A binder for this site on a DUF1064 domain-containing protein from Bacillaceae faces mixed chemistry. A target helix displays leucine and valine right beside lysine and aspartate, while a nearby loop and strand offer backbone groups for hydrogen bonding. The problem is to cover the greasy parts without stranding the polar ones away from water or a partner.

The target sequence is: MARKWKARKRVWNGRVYDSKAEADYHKLLSVDPAVQSVQVQPEFEVIPAYTVICYRCEGTGRNISKKTGRAIQCSLCSGKGSKTKAGAKYTADFLVTYKNGWTEIVDIKGGPASRDFSLRRKLLERQLGTEVVVMEYTNGAWKRKR

The starting design is a 64-residue minibinder with three helices: MTLVKRMELFNERAAEMFGAMPEGRELYNRIMSRFENIETEEDQKLFLRDMDEFERLYEKYKNQ

Here is the predicted structure of the unmutated complex.
Amino acid sequence: MARKWKARKRVWNGRVYDSKAEADYHKLLSVDPAVQSVQVQPEFEVIPAYTVICYRCEGTGRNISKKTGRAIQCSLCSGKGSKTKAGAKYTADFLVTYKNGWTEIVDIKGGPASRDFSLRRKLLERQLGTEVVVMEYTNGAWKRKR
Amino acid sequence: MTLVKRMELFNERAAEMFGAMPEGRELYNRIMSRFENIETEEDQKLFLRDMDEFERLYEKYKNQ
């Protein structure tokens, strides 16, 4: 019912959303008979976690002990020879599935976007082959920005 | 047509009609009030019915 449409403010990675605009958009989607489902705050992996060569042991997993001069397990990588780096994700406002099978990934633009959202969006769009829909509410109207 | 698209057109059409049609302005205001206050399925149906009425009114306006 409509009580989950109450506006709420949230912050994510330094981004402040206009919670009324986001709530109103979700309300429109919930009323739309053409909409099959709405996923809120969907996360998409745009860079998977990855590994790099351990710089201290240069991939061997072993170093020379300064104390004894013998080969010992590299403490930085615990003998693995590599280190795991975190990937990157893109979180949109909505993933909308329509009854005709069409889907859209939607962001509501309520103010200045963080500097890295533009790059992460490009990565997602390249991965999917479709645009992320960016919607802005100004002067009483919803407008698609891209 | 999605409801988001209908609302985008609704706002553009309302701006076009505002000076010419008092009943268009009255219906616009009622639709906006209904939207703000949607809580039940009946509220949703009444909102959609008024949207349909607005679109019919716009067709009359456009065809005069």

Every structure and outcome here is a computed view of the interface, and none is a lab measurement. Each step makes a mutation in the incumbent, meaning the best design so far.

The first step is F35->L, in the binder's second helix. F35 lies against target D24, K27 and L28, and its backbone hydrogen bonds to K27. Checked in silico, the mutation looks like a major downgrade, and F35 stays. The variant has no reliably predicted placement on the target, so there are no new contacts to read. Leucine is hydrophobic too, which suggests that the size or flat shape of the ring matters.

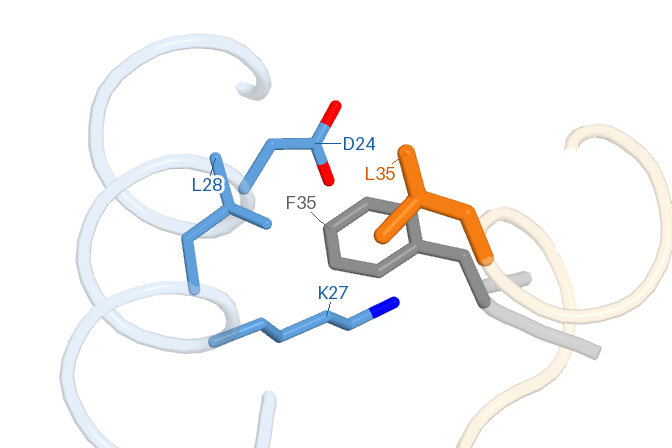
F35->L beside target D24, K27 and L28, with the old side chain in gray, the new one in orange and target residues in blue. The close-ups each come from a single predicted structure, whose polar contacts are dashed; some don't hold up in repeat predictions, and the text doesn't count them.

Q44->R changes a residue in the binder's third helix that rests on target V31. The predicted consequence for complex formation is a loss, so the starting design stands. Arginine still touches V31 and adds a hydrogen bond to its backbone, but binder I38 comes away from target K27, and binder L48 from V31. Accommodating the longer side chain may cost more in neighboring packing than the new bond repays.

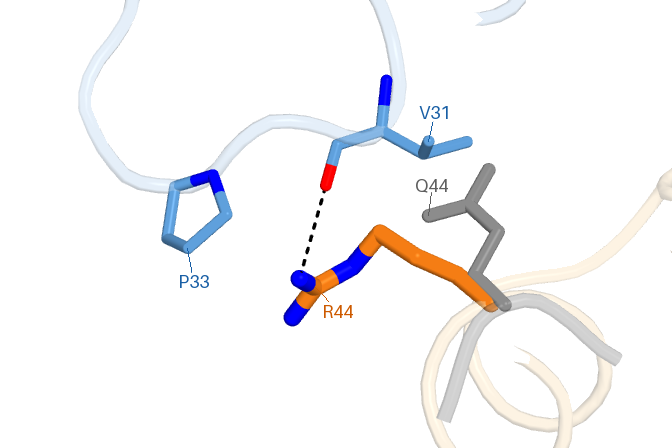
Q44->R with target V31 and P33.

F35->Y adds a hydroxyl to the ring that sits on target D24, K27 and L28. This is predicted to weaken binding severely, and it is discarded. No dependable complex emerges. One possible reason is that the hydroxyl lands where it has neither room nor a hydrogen bonding partner.

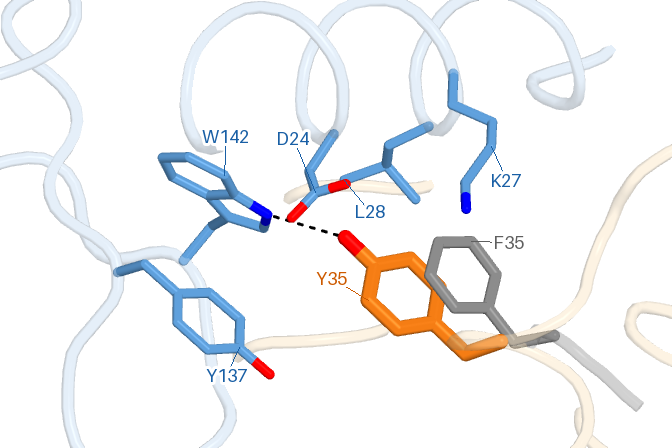
F35->Y among target D24, K27, L28, Y137 and W142.

N11->Q lengthens a side chain in the binder's first helix, where N11 hydrogen bonds to the backbone of target G140 and touches A141. In silico this looks like an upgrade, and the variant becomes the incumbent. Q11 preserves those interactions and also settles against G140. The extra methylene probably lets the same amide chemistry fit the target loop more comfortably.

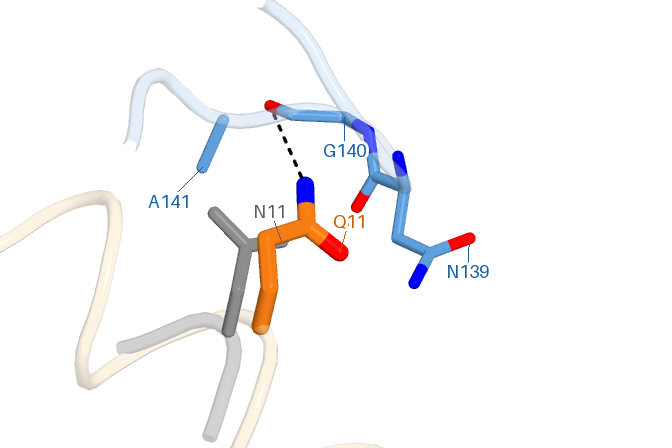
N11->Q next to target N139, G140 and A141.

With Q11 in place, L3->V shortens a first-helix residue that touches target L28, V31 and D32 and hydrogen bonds to D32 through its backbone. The computed effect on complex formation is about nil, and the incumbent keeps L3. Valine holds on to V31, D32 and the hydrogen bond but no longer reaches L28, while binder I38 loses contact with target V31. Those lost contacts seem to be dispensable.

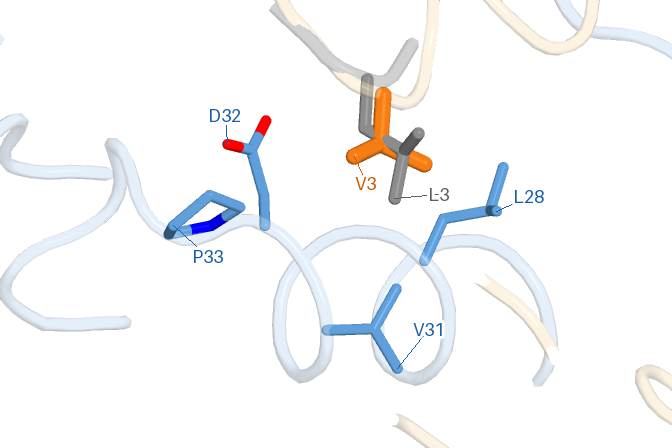
L3->V with target L28, V31, D32 and P33.

E36->Q removes a charge from the binder's second helix. E36 forms a salt bridge with target K20, sits near the like-charged D24, and makes a backbone hydrogen bond to K27. The mutation weakens predicted binding and is dropped. Only the backbone bond survives, so the attraction to K20 apparently outweighs any repulsion from D24.

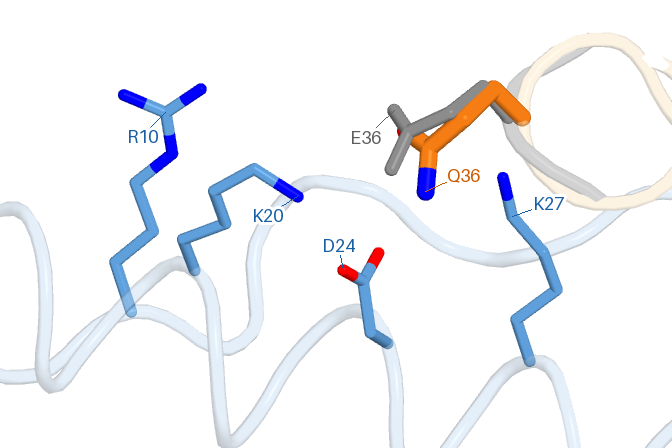
E36->Q near target R10, K20, D24 and K27.

Q11->R puts a long cationic side chain where glutamine bonds to the target G140 backbone and lies against G140 and A141. By computation it looks like a downgrade, and Q11 remains. Arginine maintains both the bond and the packing with G140 but gives up A141. It may be too long to lie neatly along this loop.

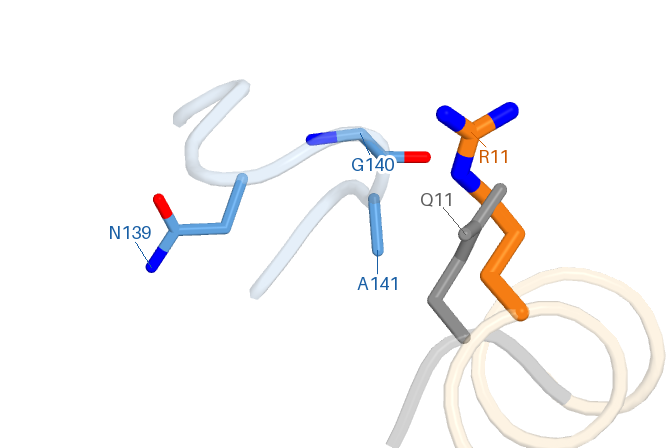
Q11->R alongside target N139, G140 and A141.

L3->F brings an aromatic ring to the spot where leucine meets target L28, V31 and D32. For complex formation, the prediction is a heavy loss, so leucine stays. The binder can no longer be placed with any certainty. Given that the smaller valine is tolerated, a likely explanation is that the ring does not fit.

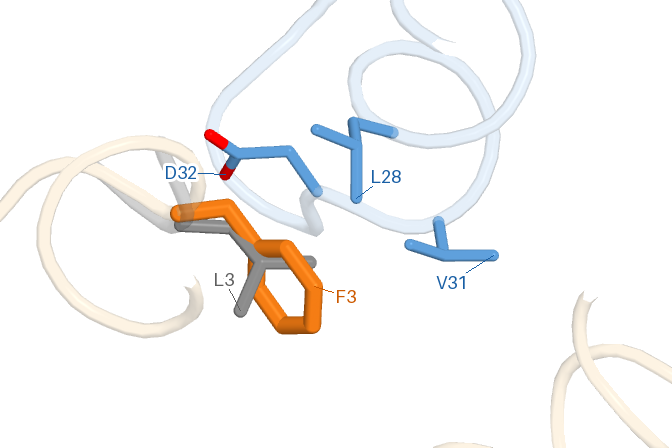
L3->F against target L28, V31 and D32.

F35->D swaps the ring for a short acid. In the current incumbent, F35 touches target W142 as well as D24, K27 and L28. Binding is expected to weaken drastically, and the mutation is rejected. The prediction settles on no trustworthy arrangement, plausibly because aspartate removes a broad nonpolar surface and also brings negative charge toward D24.

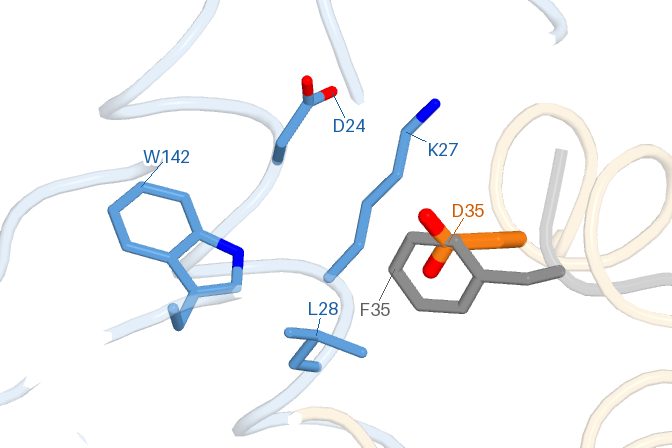
F35->D with target D24, K27, L28 and W142.

E36->V replaces the glutamate that pairs with target K20, close to D24, with a small branched hydrophobe. The in silico check points to a steep downgrade, and E36 is retained. The backbone bond to target K27 persists, but the salt bridge goes and binder L48 slips off target V31. Glutamine also loses the bridge, so valine's larger penalty may reflect its poorer fit in a helix.

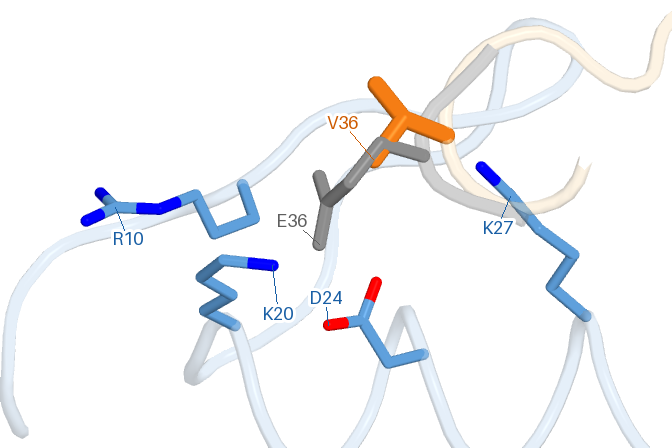
E36->V beside target R10, K20, D24 and K27.

Q11->T tries a shorter polar residue in place of the glutamine that engages target G140 and A141. The modelled result for complex formation is a loss, leaving the incumbent as it is. Threonine makes the same hydrogen bond to the G140 backbone and touches the same residues, and binder E8 even gains a salt bridge with target K143. The contacts do not explain this result.

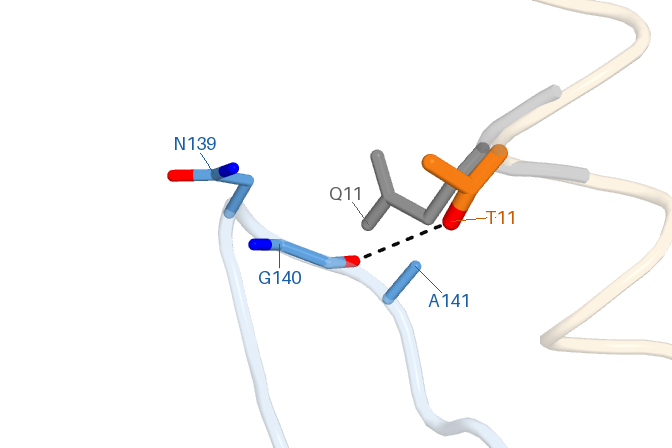
Q11->T with target N139, G140 and A141.

Q44->A trims the glutamine resting on target V31 to a methyl group. This strengthens predicted binding, and the new incumbent carries both Q11 and A44. Alanine still reaches V31. Elsewhere, binder I38 picks up target W12, while binder L48 leaves V31. Since arginine fares worse here and alanine better, reduced bulk may let this part of the binder seat more favorably.

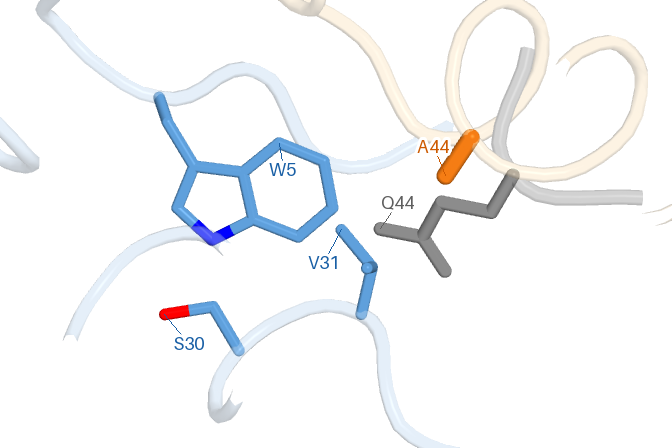
Q44->A near target W5, S30 and V31.

F35->L now comes up in this new background, where the ring contacts target D24, K27, L28 and W142. Checked computationally, it looks like a large downgrade, and phenylalanine is kept. This time there is a complex to inspect: L35 retains the backbone bond to K27 but none of the ring's packing, and binder I38 loses target W12. That supports the idea that leucine cannot span the surface that phenylalanine covers.

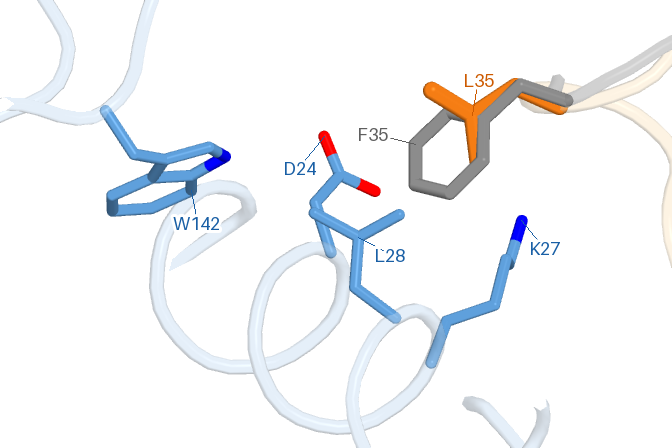
F35->L among target D24, K27, L28 and W142.

L48->A cuts back a leucine in the binder's third helix, which in this incumbent leans on target P33. The predicted consequence for the complex is a severe loss, so L48 stays. No convincing binding geometry is found. Leucine may be needed against P33, or it may help hold the binder's own helices together, and this step cannot separate those roles.

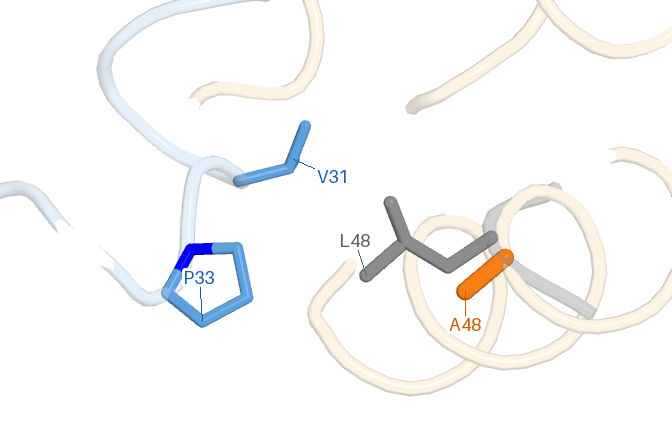
L48->A, with the variant laid onto the earlier design's pose, beside target V31 and P33.

A15->R extends a position in the binder's first helix that has no consistent contact with the target. It leaves predicted binding essentially unchanged and is not adopted. Arginine does reach the backbone of target N139 with a hydrogen bond, but that may only just pay for ordering a flexible side chain and displacing water.

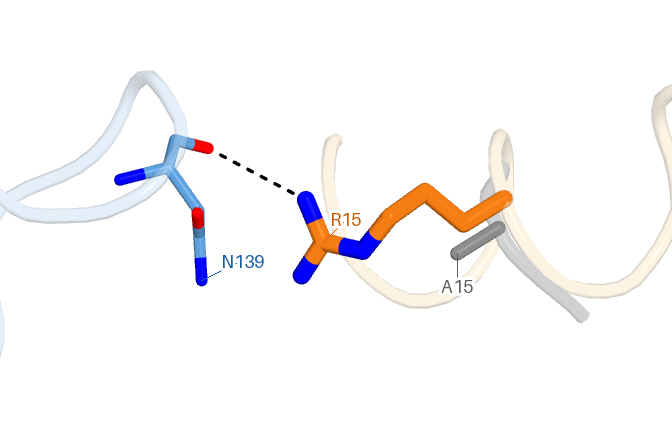
A15->R with target N139.

N63->G alters a residue near the binder's C terminus that makes no lasting contact with the target. In silico it looks like a wash, and N63 remains. Glycine does not engage the target either, and any loosening of the helix tip probably matters little to the interface.

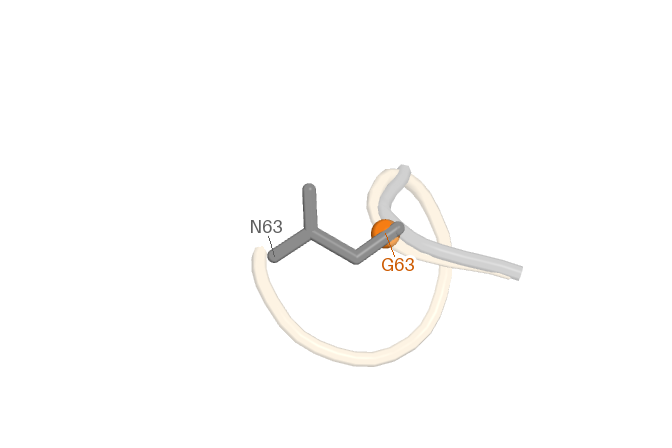
N63->G, with no target residue close enough to be drawn.

E8->M exchanges an acid in the binder's first helix, lying against target K143, for a flexible hydrophobe. The computed effect on complex formation is negligible, so E8 is kept. Methionine touches target W142 instead, which seems to be a trade between contacts of similar worth.

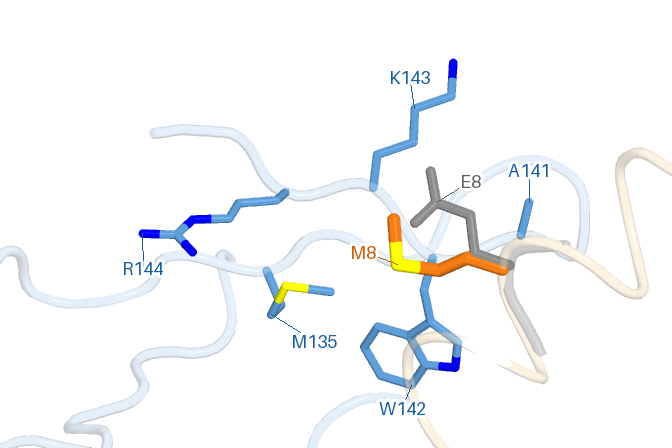
E8->M near target M135, A141, W142, K143 and R144.

E41->H changes a residue in the binder's third helix that has no regular partner on the target. Expected binding stays about the same, and the incumbent is unchanged. Histidine finds no stable partner either, consistent with a position that contributes little to the interface.

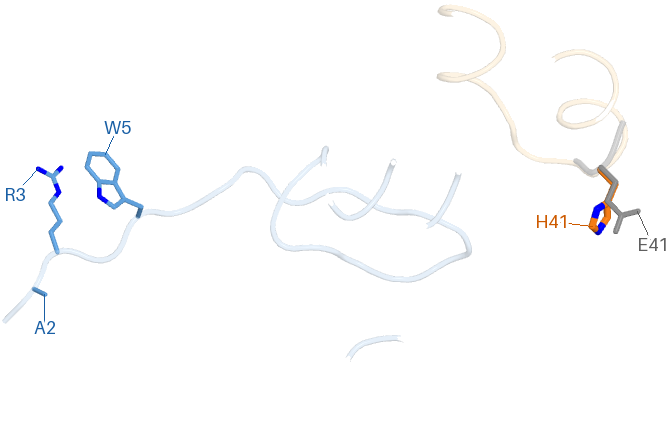
E41->H with target A2, R3 and W5.

The best design overall carries N11->Q and Q44->A. It is predicted to be a far better binder than the starting design, and its interface is modelled with confidence.

Its sequence is: MTLVKRMELFQERAAEMFGAMPEGRELYNRIMSRFENIETEEDAKLFLRDMDEFERLYEKYKNQ

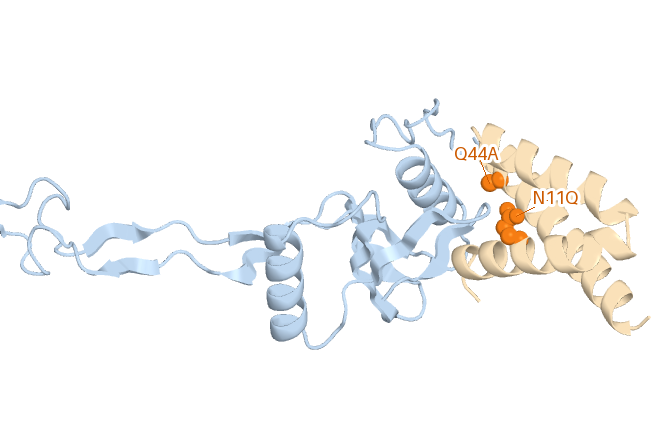
The whole final complex, with the target in pale blue, the binder in pale orange and the side chains changed by N11->Q and Q44->A as orange spheres.

The predictions favor a binder that covers the target helix with nonpolar side chains of well-matched size. Binder position 35 wants phenylalanine, lying across target D24, K27 and L28 and reaching W142, while leucine, tyrosine and aspartate all fare much worse. Position 48 favors leucine over alanine beside target P33. Position 3 accepts leucine or valine near target V31 and D32, but not phenylalanine, and position 44 does best with a small alanine against V31. Binder T2, V4, M7 and I38 also line the modelled interface, though their preferences are untested.

Around that patch, the predictions favor glutamate at binder position 36 to pair with target K20, and glutamine at position 11 to bond to the target G140 backbone, ahead of asparagine, arginine or threonine. The mutations tried at binder positions 8, 15, 41 and 63 make little computed difference. The things to avoid are altering the ring at 35, removing the charge at 36, trimming 48 to alanine, adding bulk at 3 or 44, and assuming that an extra hydrogen bond or salt bridge will by itself improve predicted binding.